The target is an LRAT domain-containing protein from Meloidogyne, the root-knot nematodes, and the sequence here may cover just one domain. Its binding site draws on helices, strands and loops, mixing hydrophobic patches with polar side chains and exposed backbone.

Target sequence: MDVDKLQVGDLVACEMTAGFKNVIHRGVYVGETDGIGEHTIIHNFCAYCTRNSNGEIEGSEQNWITDAKMPFNIKTGGGIVIWTVEDFRNSANNYKWWIDNMEETLGKAKFSGNEVVERARKELGKREYRLWTWNCEHFATWCKFGEAKSPQIKSLCNII

Starting minibinder, 64 residues: MTELERRIEEMIMFILAMDGRNPSRLVSFEVTSESDDSVQVRVTYRLASGGRLRIVMLIPKKFV

Co-folded model of the target and the binder:
Amino acid sequence: MDVDKLQVGDLVACEMTAGFKNVIHRGVYVGETDGIGEHTIIHNFCAYCTRNSNGEIEGSEQNWITDAKMPFNIKTGGGIVIWTVEDFRNSANNYKWWIDNMEETLGKAKFSGNEVVERARKELGKREYRLWTWNCEHFATWCKFGEAKSPQIKSLCNII
Amino acid sequence: MTELERRIEEMIMFILAMDGRNPSRLVSFEVTSESDDSVQVRVTYRLASGGRLRIVMLIPKKFV
């Protein structure tokens, strides 16, 4: 997908293979960020975390982290972080990533592109990742629609 | 690999992907304990830099 098609406040998706299923990780395109790059994404990323049975962060087991060359100055041990688009898409199998504003699934966006970016940047550095209630989809949908929703978690819970 | 281990692995990969970590970098996992409602696993994950990260996950039994 060509970065020239992105508009600030677009929700972006990258695909990862997890066994027989594809799983989607989501973020918010925020454009240029000083000291990082011209094309950057803010997303809820879980680093250095331990989870309880509700998917909530509950302490961390961190023996050592050798990735001192992460491309961003914001190394918060997880939570709302900012990456270049290149680093975001490199997370995906075969670099498969796309724009998915989720309006076909969730209805009309509540916030304009600039408002979405403002909401995302205001959350930068918060360490609140929770798989079941505040994951990458919850963050992205909250930025654009004002309500935190995760279709992938909802689908998982409905299978049982 | 048993069917239970396969289901556990799939949940680990799902959690990694939702976390923003590519599941293809999963090295191994081991079940470290089991309670009434969950299975505790220790996951070894390879960082892009070549280092390793150990992640403890509590996976609800209803998903495996």
């Amino acid at each position: 997908m060509d970065v020239d098609k992105l508009q600030v406040g677009d929700l972006v998706a990258c695909e990862m293979t997890a066994g027989f299923k594809n799983v989607i990780h989501r973020g918010v395109y925020v454009g240029e960020t000083d000291g990082i790059g011209e094309h950057t994404i803010i997303h809820n990323f879980c680093a250095y975390c331990t989870r309880n049975s509700n998917g909530e962060i509950e302490g961390s087991e961190q023996n050592w982290i050798t990735d001192a060359k992460m491309p961003f100055n914001i190394k918060t041990g997880g939570g709302i972080v900012i990456w270049t688009v290149e680093d975001f898409r490199n997370s995906a199998n075969n670099y498969k990533w796309w724009i998915d504003n989720m309006e076909e699934t969730l209805g009309k966006a509540k916030f304009s592109g600039n408002e979405v970016v403002e909401r995302a940047r205001k959350e930068l550095g918060k360490r609140e990742y929770r798989l079941w209630t505040w994951n990458c989809e919850h963050f992205a949908t909250w930025c654009k629609f004002g309500e935190a929703k995760s279709p992938q978690i909802k689908s998982l819970c409905n299978i049982i | 690999m048993t069917e239970l281990e396969r289901r556990i692995e799939e949940m680990i990969m799902f959690i990694l992907a939702m976390d923003g970590r590519n599941p293809s970098r999963l090295v191994s996992f081991e079940v470290t304990s089991e309670s009434d409602d969950s299975v505790q696993v220790r996951v070894t994950y390879r960082l892009a830099s070549g280092g390793r990260l150990r992640i403890v996950m509590l996976i609800p039994k209803k998903f495996v």

All structures and binding effects below are computed predictions, and none has been measured in an experiment.

The starting binder meets the target through its first helix, the following loop, its third strand and its tail. Each mutant is made from the running best, initially this design, and compared with it.

## Mutant 1: V56L

Binder Val56, in the third strand, rests against target Glu61. Here's the takeaway for V56L: predicted binding deteriorates, so valine stays. The mutant has no reliable placement on the target. Leucine is longer and less suited to strands than beta-branched valine, which may contribute.

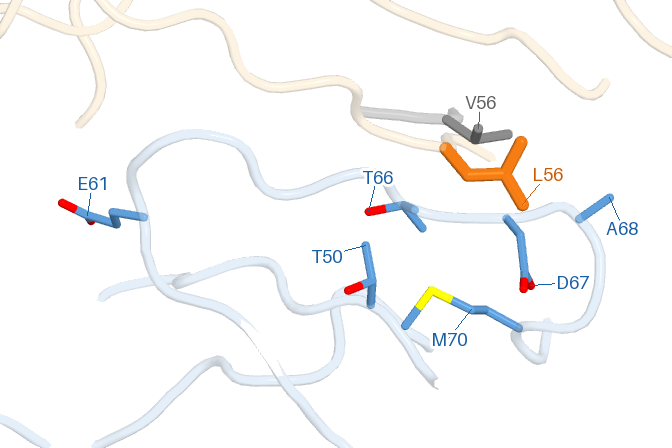
V56L near target Glu61, Thr66 and Ala68, with the old side chain in gray, the new one in orange and target residues in blue. Here and below, any dashes link polar atoms that lie close in one sampled model; the text goes by what most predictions agree on, which may be fewer bonds.

## Mutant 2: N22P

In the loop after the helix, binder Asn22 hydrogen-bonds to target Asn93 and the backbone of target Ser91. N22P in the binder is expected to lower affinity for the target, and is dropped. No convincing complex emerges. Proline lacks asparagine's side-chain amide and restricts the backbone, so it probably disrupts this polar attachment.

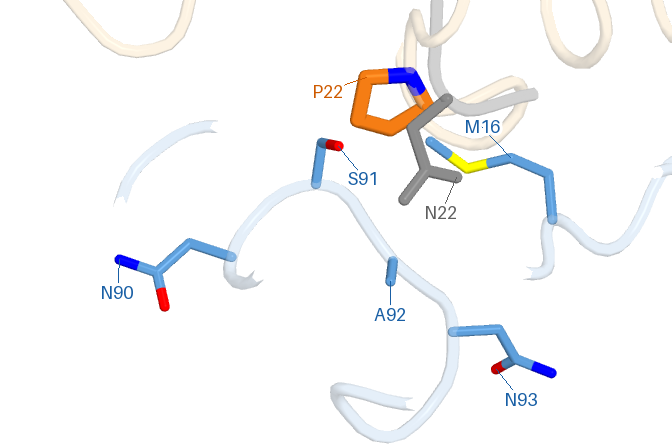
N22P beside target Met16, Ser91 and Asn93.

## Mutant 3: M13E and K62R

Binder Met13 in the helix touches target Ala18, while Lys62 in the binder's tail touches target Ile160. If both substitutions are introduced, the predicted verdict for binding is impairment, so neither is kept. The bound arrangement becomes uncertain. A carboxylate may be a poor neighbor for alanine's methyl group, but this pair cannot separate the two effects.

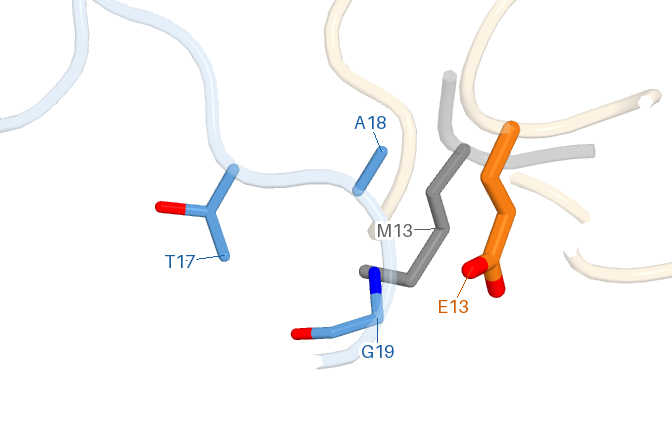
M13E beside target Thr17, Ala18 and Gly19.

## Mutant 4: R52L

Binder Arg52 lies in the third strand and has no consistent target partner. The predicted annotation for R52L is affinity-reducing, and arginine stays. The mutant cannot be placed with confidence, and the contacts don't explain the loss.

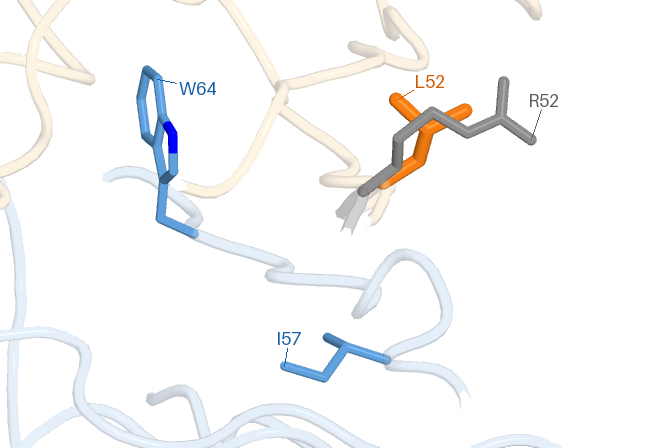
R52L with target Ile57 and Trp64.

## Mutant 5: L58G

Binder Leu58, further along that strand, leans on target Asn52. The takeaway for L58G is that modelled binding improves, making this the running best.

Gly58 forms a backbone-to-backbone hydrogen bond with target Arg51. Removing a bulky hydrophobic group from beside a polar residue plausibly lets the two chains approach more comfortably.

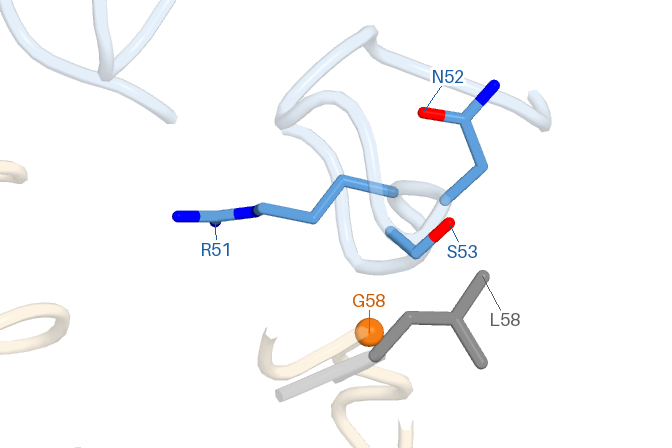
L58G next to target Arg51, Asn52 and Ser53.

## Mutant 6: M13E

The substitution at binder Met13, which still contacts target Ala18, now comes alone. M13E is expected to lower affinity sharply, and is discarded. There is no dependable bound structure to inspect, but the likely cost is replacing a flexible nonpolar contact with a charge that prefers water.

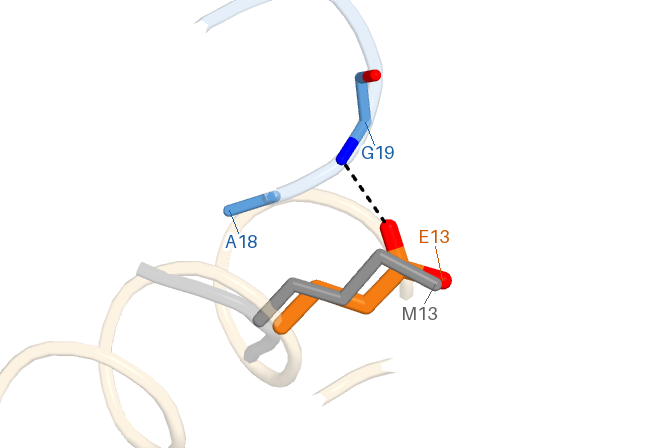
M13E near target Ala18 and Gly19.

## Mutant 7: D19G and G51E

At the helix's end, binder Asp19 forms a salt bridge with target Arg51, and both touches and hydrogen-bonds to target Cys46 and Tyr129. Binder Gly51, in the third strand, has no regular contact. With both substitutions introduced, the computed verdict is improved binding, and they join L58G in the running best.

The binder shifts. Gly19 gives up the salt bridge but keeps the backbone hydrogen bonds to Cys46 and Tyr129, while binder Glu51 reaches target Ile57. Binder Ile15 gains a backbone hydrogen bond to target Tyr48, and binder Arg21 settles against target Ala47 and Tyr48, though some other contacts disappear. Glycine may let the helix end seat better, but neither substitution can be credited alone.

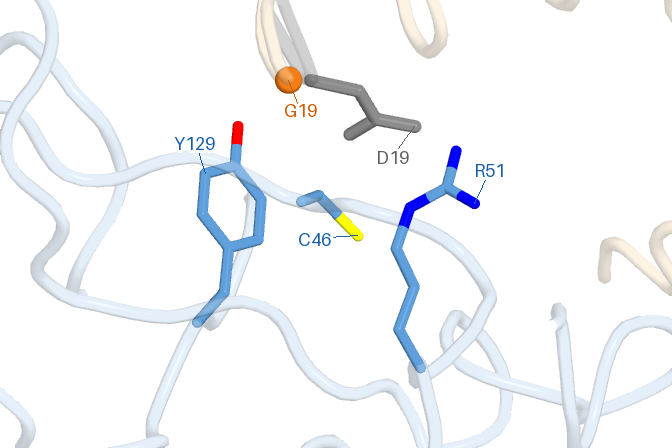
D19G among target Cys46, Arg51 and Tyr129.

## Mutant 8: M13W and A17V

On the binder helix, Met13 meets target Ala18, and Ala17 sits against target Met16 and Val23. The predicted annotation for this pair is strongly affinity-reducing, so both are dropped. No trustworthy binding mode is found. Both side chains grow, and either could crowd this face of the helix.

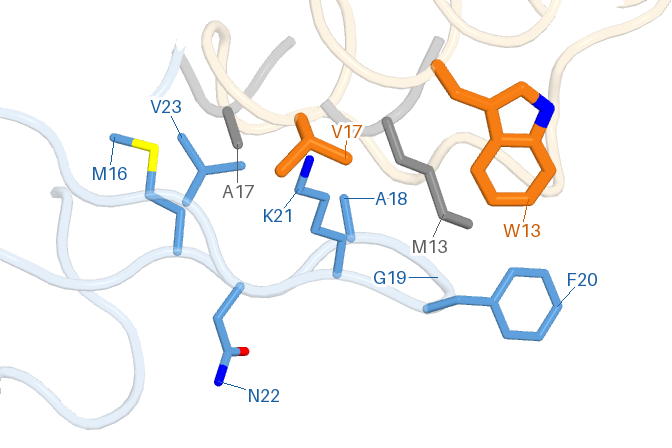
A17V and M13W near target Met16, Ala18 and Val23.

## Mutant 9: A17F and R54H

Binder Ala17 nestles against target Met16 and Val23, whereas binder Arg54 in the third strand only grazes target Ser60 and Glu61. Here's the takeaway: predicted binding deteriorates greatly, and the running best stands.

The mutant's placement is unresolved. A phenyl ring may not fit where a methyl group does, which would agree with mutant 8, although neither mutant isolates position 17.

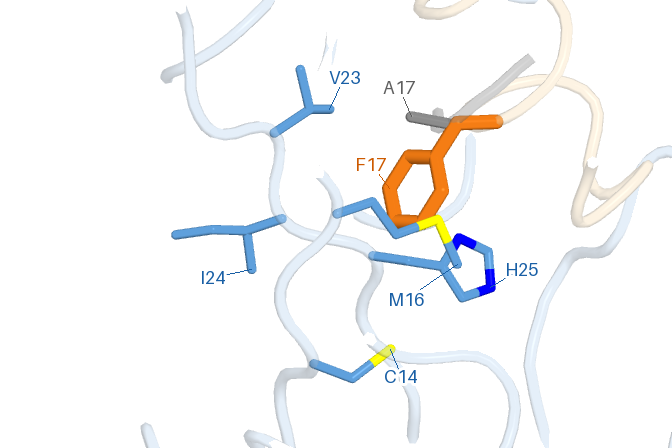
A17F laid onto the earlier design's pose, near target Met16, Val23 and His25.

## Mutant 10: M13E

Binder Met13, still against target Ala18, is replaced again, now with Gly19 and Glu51 in the binder. M13E is expected to lower affinity substantially, so methionine stays.

This time there are contacts to inspect: Glu13 only brushes target Ala18 and Gly19, and binder Asn22 loses its hydrogen bond to target Asn93. New contacts, including binder Glu10 with target Phe20, apparently don't compensate. This supports the idea that the patch prefers a nonpolar partner.

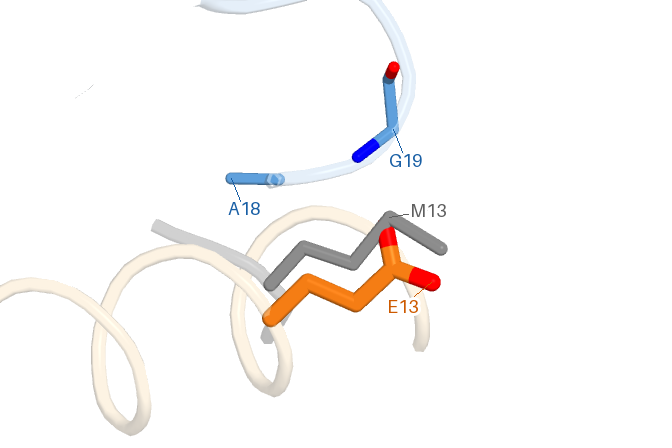
M13E alongside target Ala18 and Gly19.

## Mutant 11: G19F

Binder Gly19 hydrogen-bonds through its backbone to target Cys46 and Tyr129. If G19F is introduced, the predicted verdict is severe impairment of binding, and glycine is retained.

Phe19 lies against both residues and keeps the Cys46 bond, but the Tyr129 bond goes. The binder moves, and its Ile15 and Arg21 lose contact with target Tyr48. The ring seems to make room for itself at the expense of the surrounding fit.

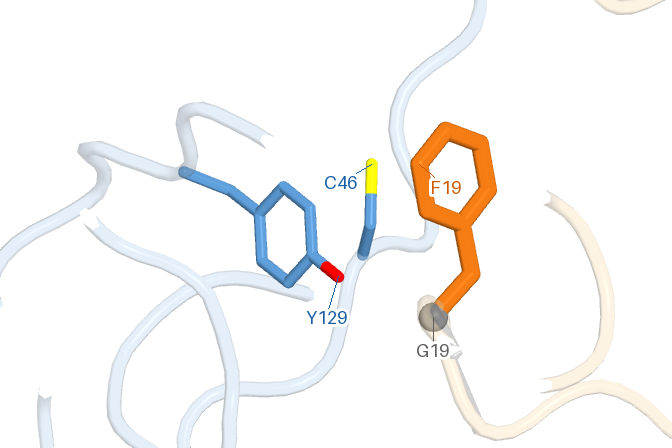
G19F with target Cys46 and Tyr129.

## Mutant 12: G58P

In the current running best, binder Gly58 makes only glancing contact with target Ile65. The computed annotation for G58P is roughly affinity-neutral, so the running best is unchanged.

Pro58 skims target Ile65 and Ile74. Binder Asn22 gains contact with target Met16, while some contacts with target Ala47 and Tyr48 are lost. Position 58 now appears peripheral enough to accept a compact ring.

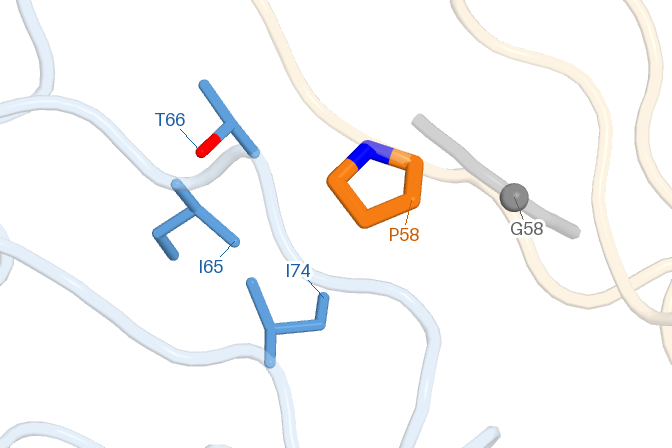
G58P near target Ile65, Thr66 and Ile74.

## Mutant 13: N22H and V56T

Binder Asn22 hydrogen-bonds to target Ser91 and Asn93, and binder Val56 lightly touches the target from Glu61 to Trp64. The takeaway for this pair is that modelled binding deteriorates markedly, and neither is carried forward.

His22 keeps the Asn93 bond but loses the one to the Ser91 backbone, while Thr56 only grazes target Gly59 to Glu61. The binder repositions, gaining backbone bonds from its third strand but losing contacts with target Tyr48. Histidine may imitate asparagine's geometry poorly, though the more polar threonine could also be responsible.

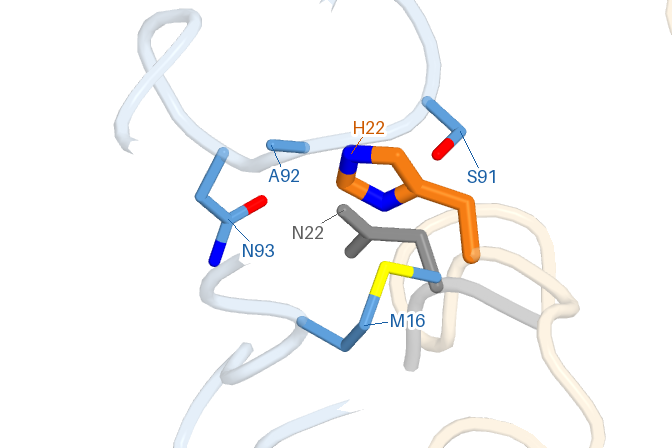
N22H among target Met16, Ser91, Ala92 and Asn93.

## Mutant 14: E9R

Binder Glu9 sits in the helix without a lasting target contact. E9R in the binder is expected to raise affinity considerably, and it enters the running best.

Arg9 has no stable partner either, but binder Met13 now also touches target Gly19, and binder Asn22 touches target Met16. Reversing the charge might improve longer-range electrostatics or subtly adjust the helix. Direct contacts don't explain a gain this large.

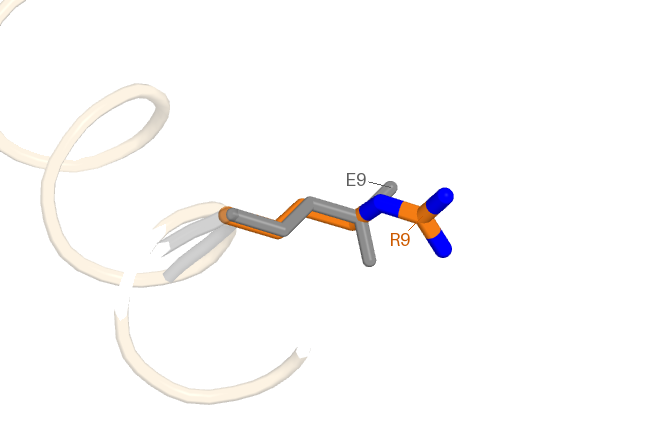
E9R, with no target residue close enough to be drawn.

## Mutant 15: M11R

Binder Met11, also in the helix, lies against target Leu156. If M11R is introduced, the predicted verdict is a major impairment of binding, so methionine remains. No well-defined complex results, probably because a charged guanidinium group is a poor match for leucine's hydrocarbon surface.

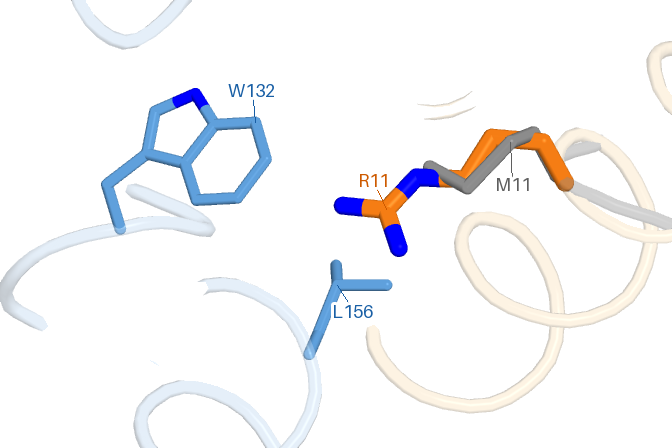
M11R laid onto the earlier design's pose, near target Trp132 and Leu156.

## Mutant 16: G58P

With Arg9 in the binder, its Gly58 just brushes target Trp64 and Thr66. The predicted annotation for G58P is again about affinity-neutral, and glycine stays. Pro58 has no persistent target contact, consistent with a position at the interface's edge.

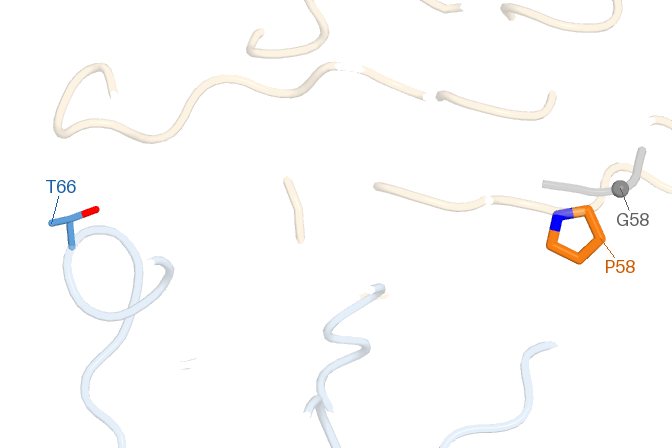
G58P beside target Thr66.

## Mutant 17: G19T

Binder Gly19 still makes backbone hydrogen bonds to target Cys46 and Tyr129. Here's the takeaway for G19T: predicted binding deteriorates steeply, and the substitution is dropped.

The mutant finds no reliable docking arrangement. Threonine branches right beside the backbone and may obstruct the close approach glycine allows. Aspartate was accommodated earlier, but with a different seating and a salt bridge that may have offset its bulk.

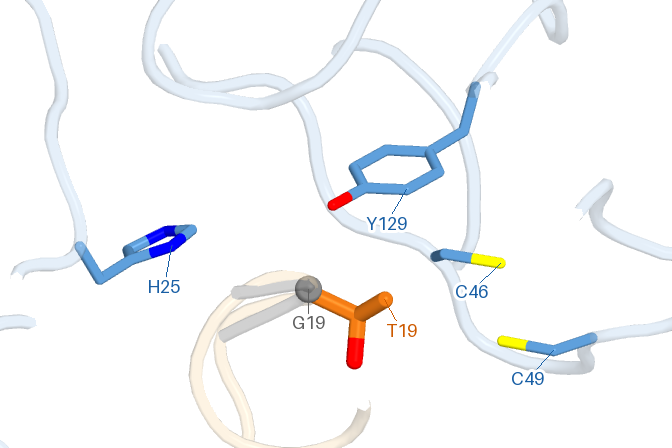
G19T among target His25, Cys46, Cys49 and Tyr129.

## The resulting design

The overall best is mutant 14, carrying E9R, D19G, G51E and L58G. Its predicted binding is far better than the starting design's, and its interface is modelled with confidence.

Final sequence: MTELERRIREMIMFILAMGGRNPSRLVSFEVTSESDDSVQVRVTYRLASGERLRIVMGIPKKFV

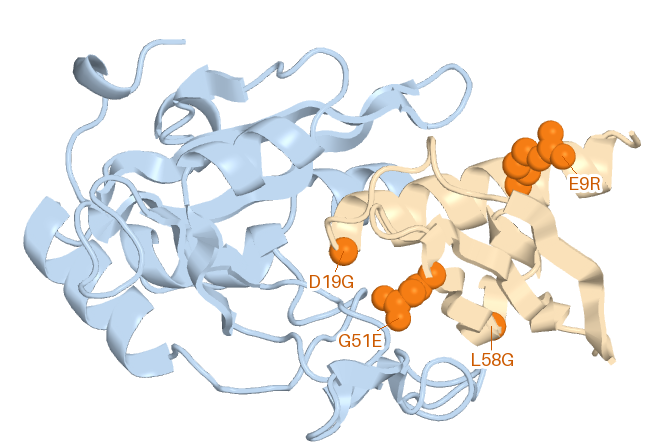
The whole final complex, with the target in pale blue, the binder in pale orange and side chains that differ from the start as orange spheres.

## What this target wants

The predictions favor a hydrophobic helix face. Binder Met11 covers target Leu156, and binder Met13 covers target Ala18 and Gly19. Binder Phe14, Ile15 and Met18, never varied here, collectively meet target Val23, Leu131, Ile153 and Leu156. Small residues look best at binder positions 17 and 19: alanine against target Met16 and Val23, on the evidence of paired substitutions only, and glycine for backbone bonds to target Cys46 and Tyr129. In the following loop, Asn22 supplies a compact amide for target Ser91 and Asn93.

On the third strand, binder Glu51 ends up in a salt bridge with target Arg51. The predictions favor keeping binder Arg52 and Val56, with glycine or proline at position 58. Binder Pro60 and Phe63 add nonpolar contacts with target Trp132. Away from direct contact, arginine is strongly preferred to glutamate at binder position 9.

The substitutions predicted to hurt binding, and so best avoided, put charge at binder positions 11 or 13, phenylalanine or threonine at 19, proline at 22, or leucine at 52 or 56. Extra bulk at 17 is probably unwelcome too.